The target is UPF0102 protein SAMN04487977_10139, from Spirochaetota.

Target sequence: MNTKQIGDNGENRAVEYLISNGFAIIERNWRTKGGEVDIIAFKNDTIVFVEVKTLPNGTIDMIQRELNYQKRQRIIKTSKRFLLKHRQYSNSYIRFDVIVIDMPGLEPVYHIENAFTE

Starting minibinder sequence: MTIRERARAALKEAERNGDQQQVFVLRLLLHIIERQIKEEGPLSDEEIEAIVRKELALSERPNKPMRKVLGEN

In silico complex, binder last:
Amino acid sequence: MNTKQIGDNGENRAVEYLISNGFAIIERNWRTKGGEVDIIAFKNDTIVFVEVKTLPNGTIDMIQRELNYQKRQRIIKTSKRFLLKHRQYSNSYIRFDVIVIDMPGLEPVYHIENAFTE
Amino acid sequence: MTIRERARAALKEAERNGDQQQVFVLRLLLHIIERQIKEEGPLSDEEIEAIVRKELALSERPNKPMRKVLGEN
């Protein structure tokens, strides 16, 4: 399985997890020139911007490196562009989550709520 | 203090200081520890220390929250 197939498998599993936990999936792989958000989901008047990381050899340090300052700022900027284009969510609460897939020591699909804030 | 007590204290301090990166590390570390306790039953402080040292040893850079939990500074 190549890197793209591993990432697609992880993202599909994250979507299944979110749906089973009552989230509505609004978008997947929402892209701008400045960045991408893997999954945009909605539950309980909260729009959730989700980053998915498949880390079969992962560590806490690797997750931190995957969500460094620049990457977090890029996700935040991209999320603001999404909200500008989808004004129906302008009064929703906003949250940034991470779903970690297959990391040793964690559940196979592990959902980190509020992984970071603005 | 036990390793778990040190980790919880460090987490509370990181939350109070608004240090999102330390909060992230410490919450994840505590979850890994608590999950292993759930799976395997009670662990000694030495076994919990081994979990923390494994995560620290696999880090490509110094991890201040984990070193603080171990009492190393």

All structures here are modeled, and the binding effects estimated from them have not been tested by experiment.

## Round 1

What do the binder mutations Gln20→Glu and Gln21→Ser do in helix 2?

Their predicted effect is neutral, so the starting design remains the template, the best design so far and the basis for new mutations. Glu20 still hydrogen-bonds to target Thr117 but loses the bond to its backbone. Ser21 bonds to target Gln64, which Gln21 only grazed, while binder Asn63 lets go of that residue. These gains and losses may cancel.

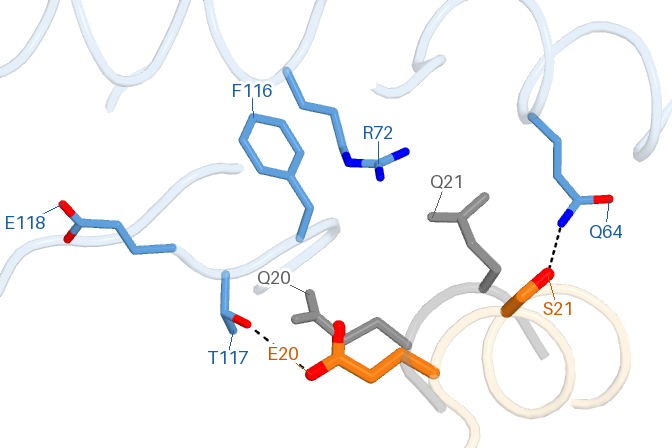
Gln20→Glu and Gln21→Ser near target Gln64, Arg72 and Thr117, with old side chains gray, new ones orange and target residues blue. Only one of the repeated predictions is pictured each time, with dashes for its possible hydrogen bonds; some don't hold up in repeat predictions, and the text doesn't count them.

## Round 2

How does the binder fare with Arg35→Tyr in helix 2 and Ser59→Met in a loop?

The pair is computed to be favorable and enters the template. Tyr35 gives up arginine's salt bridge with target Glu107 but lies against Gly105 as well as Leu106 and Glu107, suggesting that a flat ring suits this target loop. Met59, like serine, rests on target Asp61. Elsewhere, binder Phe24 shifts from target Gln64 to Leu67, and binder Arg27 gains a hydrogen bond to the backbone of target Glu113. Neither mutation can be credited alone.

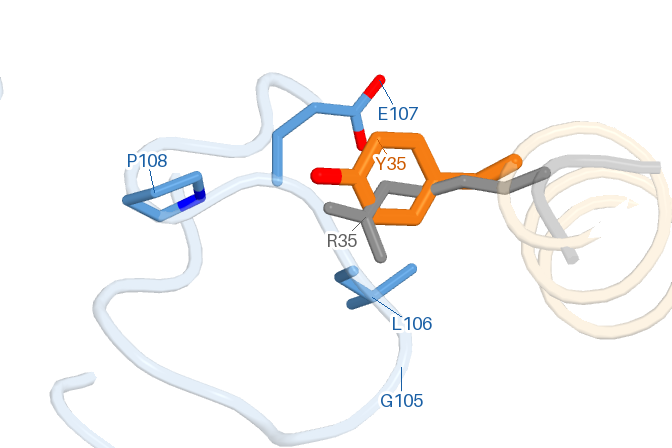
Arg35→Tyr beside target Gly105, Leu106, Glu107 and Pro108.

## Round 3

What happens when Val25→Ala and Arg27→Gly are made in helix 2?

The predicted effect is strongly negative, and the template is kept. Val25 had touched target Ile60, and Arg27 had hydrogen-bonded to the target backbone at Glu113 and Asn114. The variant cannot be placed reliably on the target, so its contacts are unknown. Trimming both side chains plausibly removes those interactions, and glycine may also loosen the helix.

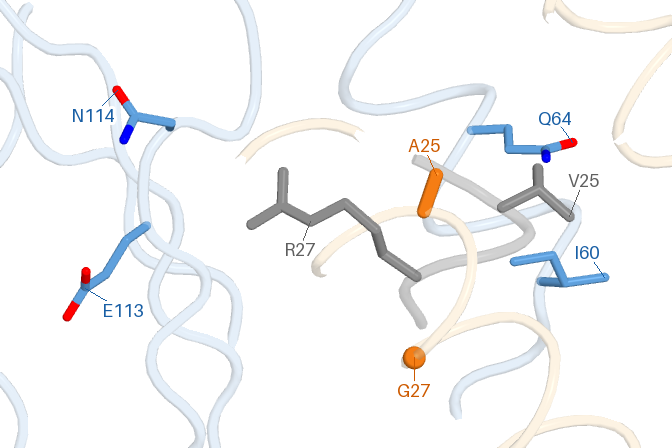
Val25→Ala and Arg27→Gly with target Ile60, Gln64, Glu113 and Asn114.

## Round 4

What does Glu55→Met, in helix 3, do on its own?

It is expected to reduce affinity sharply and is not retained. Binder Glu55 both leans on target Ile60 and hydrogen-bonds to its backbone. Methionine offers a nonpolar surface but cannot replace the carboxylate as a strong hydrogen-bond acceptor. That is a likely cause, although the modeling gives no dependable bound arrangement to check it against.

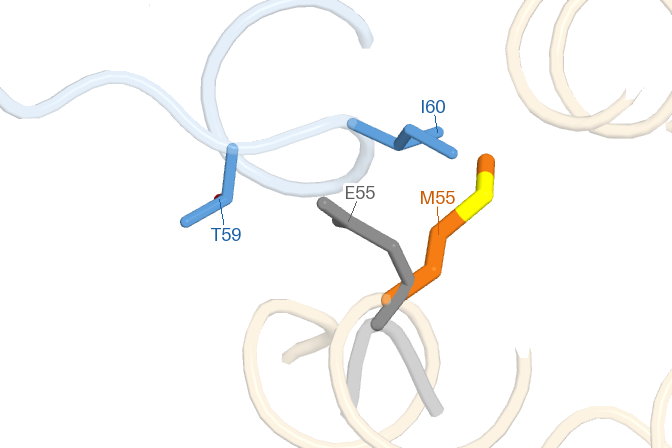
Glu55→Met near target Thr59 and Ile60, with the variant superimposed on the template's pose.

## Round 5

How does the design respond to Gln20→His together with the loop mutation Glu60→His?

Predicted affinity is essentially unchanged, and the template stays. His20 merely brushes target Thr117, where glutamine made hydrogen bonds. Binder His60 loses the salt bridge to target Arg65 but still lies against it and hydrogen-bonds to target Asp61. Binder Val25 also regains contact with target Gln64. The lost polar interactions appear dispensable in this combination.

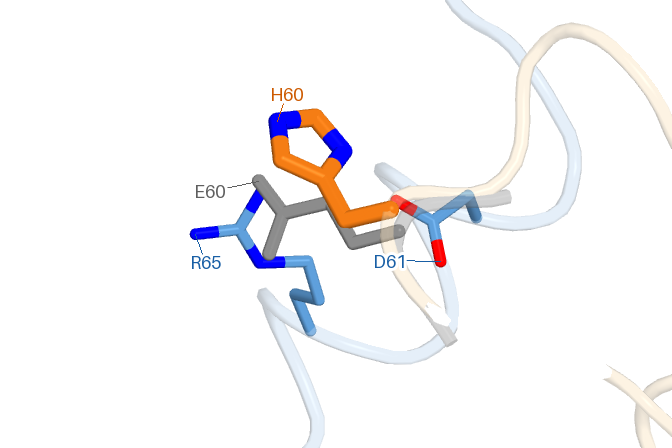
Glu60→His beside target Asp61 and Arg65.

## Round 6

What follows from Leu28→Glu in the middle of helix 2?

This mutation is computed to be highly unfavorable, so Leu28 stays. Leucine sits among target Ile60, Leu106 and Tyr110. Glutamate keeps Ile60 and Tyr110, exchanges Leu106 for Ile112 and hydrogen-bonds to Tyr110, but that bond probably cannot repay the cost of burying a charge in a hydrophobic patch. Binder Gln20 also loses its bonds to target Thr117.

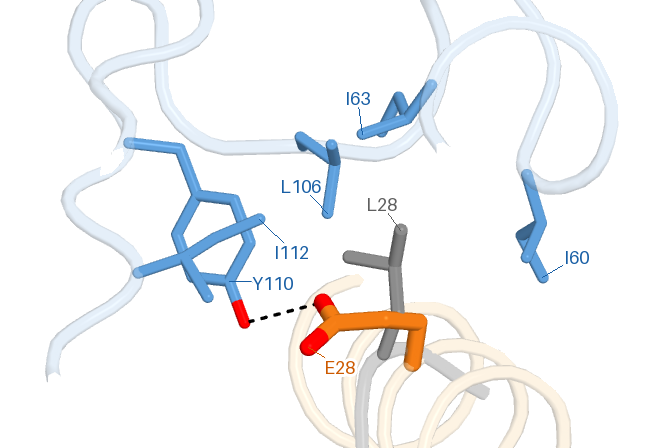
Leu28→Glu among target Ile60, Ile63, Leu106, Tyr110 and Ile112.

## Round 7

What is the effect of the single helix 2 mutation Gln21→Met?

It is expected to enhance affinity, and Met21 joins the template. Gln21 had made a hydrogen bond through its backbone to target Gln64. Methionine instead lies against target Gln64 and Arg72, and binder Val25 picks up contact with Gln64. Although polar at their tips, these target residues have hydrocarbon stems, which may suit a long, flexible, nonpolar neighbor.

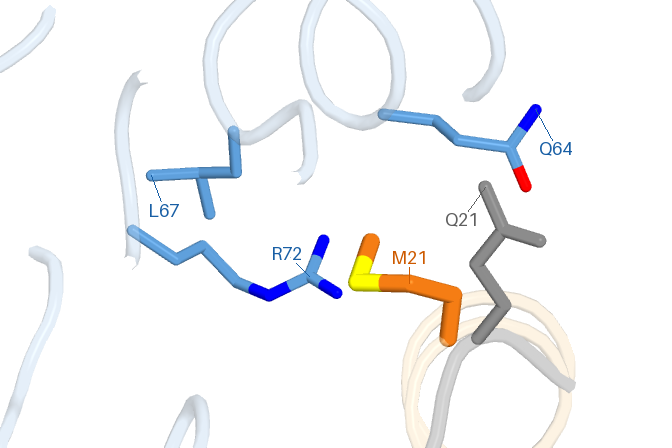
Gln21→Met with target Gln64, Leu67 and Arg72.

## Round 8

How do Arg27→Tyr and Ile32→Tyr, both in helix 2, affect the design?

Together they have a large negative predicted effect, and neither is kept. In the template, Arg27 bonds to the backbone of target Glu113 and Asn114, while Ile32 fits against target Ile60 and Leu106. No trustworthy complex emerges for the variant. Tyrosine might miss the backbone bonds at 27 or crowd the patch at 32, but the two possibilities cannot be separated.

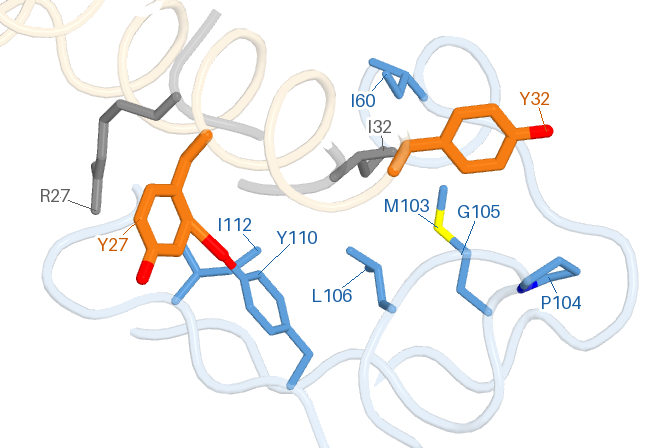
Arg27→Tyr and Ile32→Tyr with target Ile60, Met103, Leu106, Tyr110 and Ile112.

## Round 9

What comes of combining Gln20→His with Met21→Leu?

The combination is computed to be unfavorable, leaving the template as it is. His20 loses glutamine's contact with target Phe116 and its bond to the Thr117 backbone. Leu21 touches target Gln64 but no longer reaches Arg72. Since His20 was tolerated in round 5, leucine's shorter reach is the likelier cause, though it is not tested alone.

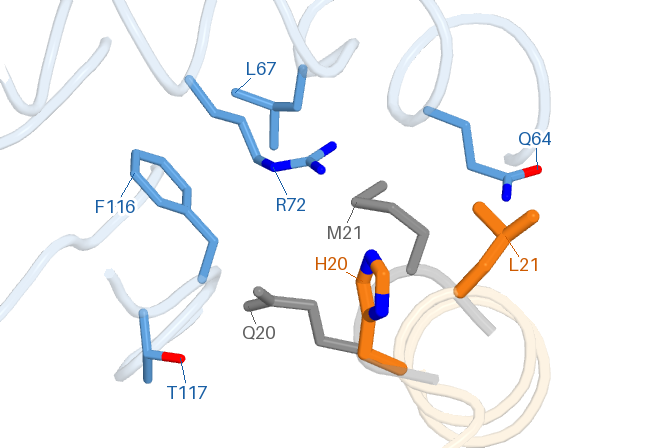
Gln20→His and Met21→Leu near target Gln64, Arg72, Phe116 and Thr117.

## Round 10

Where do Phe24→Trp in helix 2 and Glu55→Arg in helix 3 take the binder?

A steep reduction in affinity is expected, and both are dropped. Trp24 retains target Ile63, Ile112 and Ala115 but loses Leu67. Arg55 stays against target Ile60, yet its hydrogen bond goes to the backbone of target Pro104 instead. Binder Met21 also parts from target Arg72. As in round 4, losing the acceptor at 55 may matter, though the larger ring could contribute.

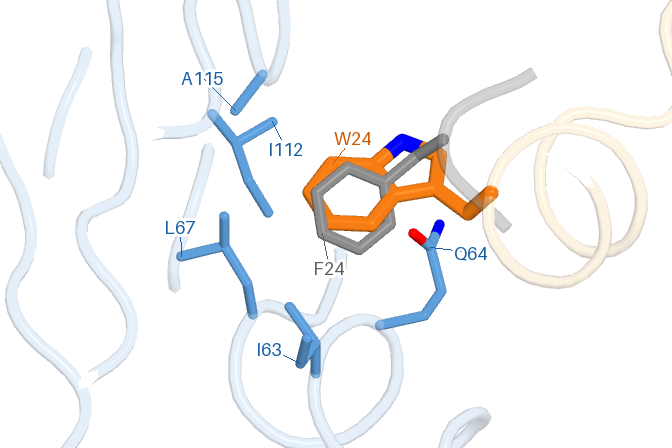
Phe24→Trp among target Ile63, Leu67, Ile112 and Ala115.

## Round 11

What if helix 2 carries Met21→Glu and Leu28→Phe?

The result is computed to be very unfavorable, and the template stands. Glu21 trades methionine's packing against target Gln64 and Arg72 for a backbone hydrogen bond to Gln64. Phe28 keeps leucine's partners and adds target Ile63, Met103 and Ile112. However, binder Phe24 loses target Leu67 and Ala115, and binder Leu29 loses target Ile60. The ring may displace its neighbors, and the loss of Met21 probably adds to the cost.

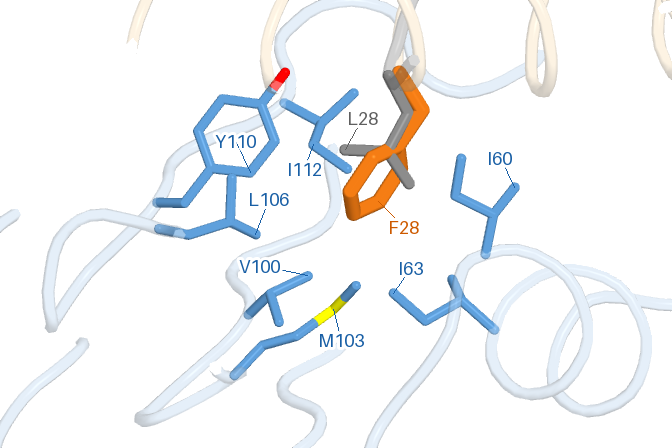
Leu28→Phe among target Ile60, Ile63, Met103, Leu106, Tyr110 and Ile112.

## Round 12

How does Phe24→Met work alongside Pro65→Tyr in helix 4?

The predicted effect is positive, and both mutations pass into the template. Met24 keeps target Ile63 and Leu67 while releasing Ile112 and Ala115. Binder Gln22 gains a hydrogen bond to target Gln64, and binder Arg27 loses one to target Glu113. Binder position 65 has no lasting contact with the target before or after. The contacts do not clearly explain the gain, which could come from either mutation.

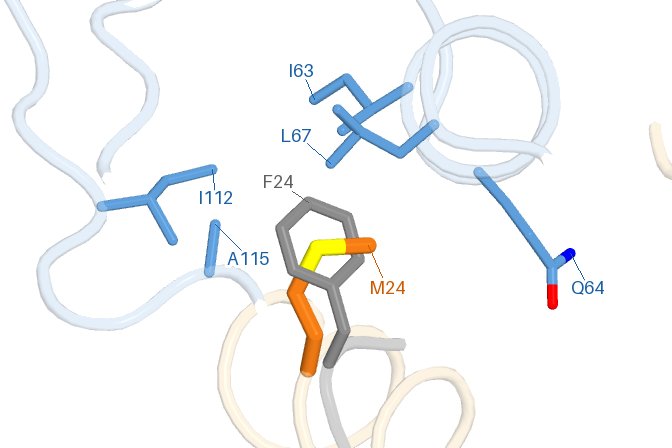
Phe24→Met with target Ile63, Gln64, Leu67, Ile112 and Ala115.

## Round 13

What do Tyr35→Ile and Met59→Asn do together?

They are expected to reduce affinity and are set aside. Ile35 touches only Leu106 of the target loop, where tyrosine also covered Gly105 and Glu107. Asn59 does not maintain methionine's contact with target Asp61, and binder Gln22 loses its bond to target Gln64. Thinner coverage at either mutated site could account for the decline.

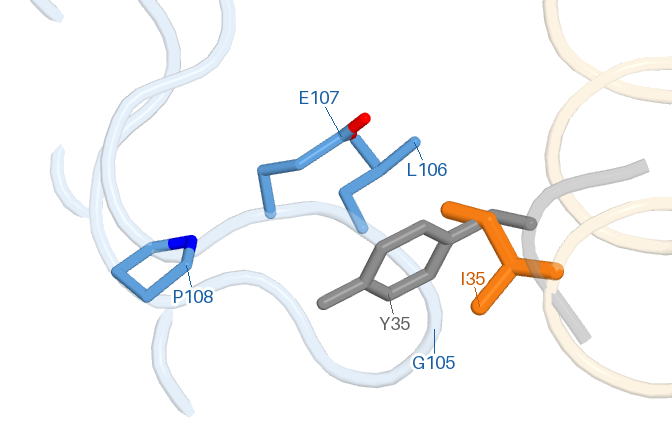
Tyr35→Ile beside target Gly105, Leu106, Glu107 and Pro108.

## Round 14

What happens when Met24→Phe is paired with Met59→Tyr?

The pair has a strongly negative predicted effect, so both methionines remain. Phe24 recovers target Ile112 and Ala115. Tyr59 stays on target Asp61 and hydrogen-bonds to target Gln64, while binder Gln22 loses its own bond there. Tyrosine may compete with Gln22, but the contacts do not account for so large a drop, especially as earlier templates carried Phe24.

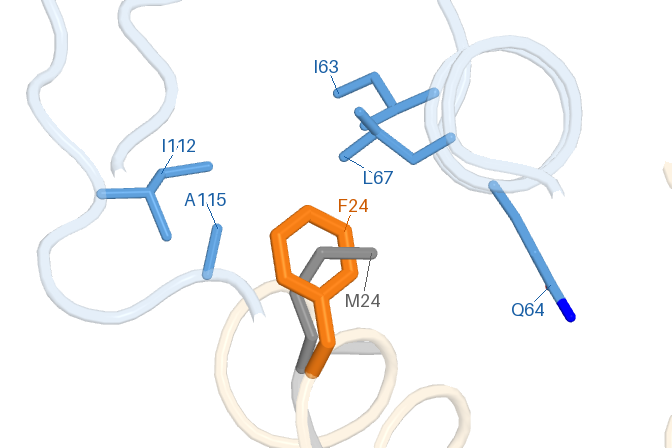
Met24→Phe among target Ile63, Gln64, Leu67, Ile112 and Ala115.

## Round 15

How does a binder with Tyr35→Asn and Glu60→Lys compare?

The change is computed to be about neutral and is not adopted. Asn35 replaces the ring's packing with hydrogen bonds to target Glu107 and the Gly105 backbone. Binder Lys60 keeps its backbone bond to target Asp61, but puts a positive charge by target Arg65 in place of a salt bridge. New packing of binder His31 and Ile32 against target Glu107 and Gly105, respectively, may help offset any cost.

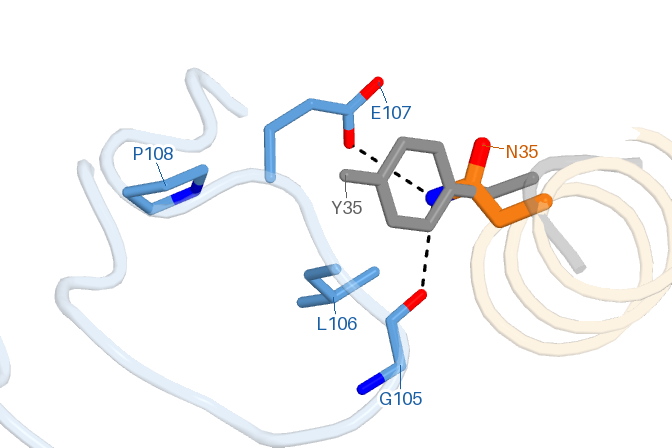
Tyr35→Asn beside target Gly105, Leu106, Glu107 and Pro108.

## Round 16

What results from Glu55→Pro and Glu60→Asp?

Affinity is expected to be greatly reduced, and the template is unchanged. Neither new residue holds a stable contact. The binder thus loses Glu55's grip on target Ile60 and Glu60's links to target Asp61 and Arg65, while its Met24 slips off target Leu67. Proline lacks the side-chain acceptor and may distort helix 3, and aspartate's shorter reach could also contribute.

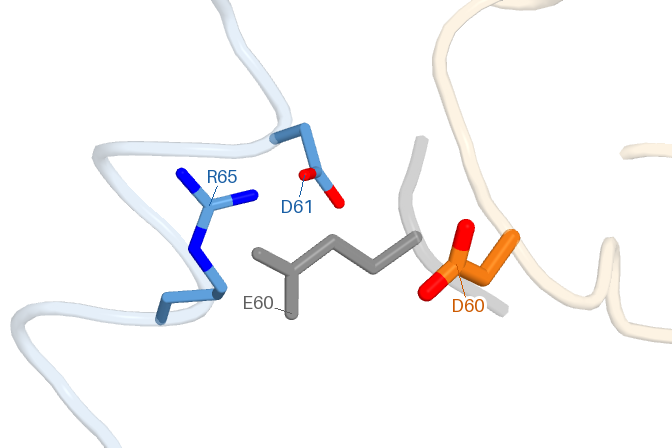
Glu60→Asp near target Asp61 and Arg65.

## The resulting design

Which design comes out best?

It is the template from round 12, which carries Gln21→Met, Phe24→Met, Arg35→Tyr, Ser59→Met and Pro65→Tyr. Together these are expected to enhance affinity greatly over the starting design, and the interface is modeled with confidence.

Final sequence: MTIRERARAALKEAERNGDQMQVMVLRLLLHIIEYQIKEEGPLSDEEIEAIVRKELALMERPNKYMRKVLGEN

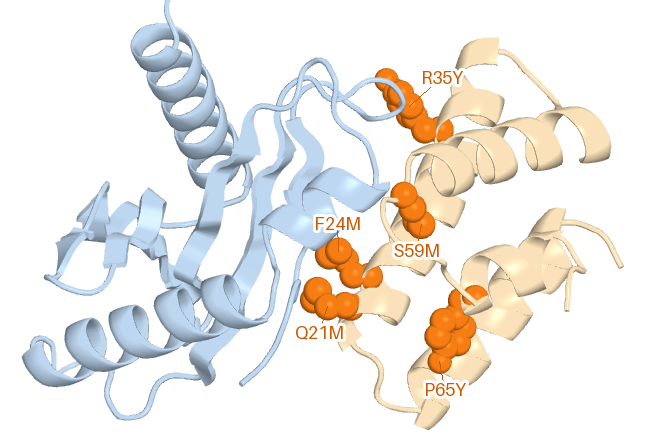
The whole final complex, with the target pale blue, the binder pale orange and the side chains that differ from the start as orange spheres.

What does this target want from a binder?

The predictions favor a nonpolar face on binder helix 2. Its Val25, Leu28, Leu29 and Ile32 gather around target Ile60, with Leu28 also reaching target Leu106 and Tyr110. Flexible methionine is favored at binder position 21, against target Arg72, the only gain traced to a single mutation. Binder Met24 on target Ile63 and Leu67, Tyr35 on the target loop from Gly105 to Glu107, and Met59 on target Asp61 each arrive as part of a favorable pair.

Among the binder's polar residues, the predictions most clearly favor Glu55, which bonds to the backbone of target Ile60. Every variant replacing it is computed to be highly unfavorable. Arg27 may be worth keeping too, though it is never changed alone. Binder positions 20 and 60 accept some alternatives, and hydrogen-bonding asparagine is tolerated at 35 in one pairing.

The predictions argue against a buried charge at binder position 28. With less certainty, because the mutations come in pairs, they also disfavor glycine or proline within the contacting helices and new bulky aromatics at 24, 28, 32 or 59, even when those rings touch more of the target.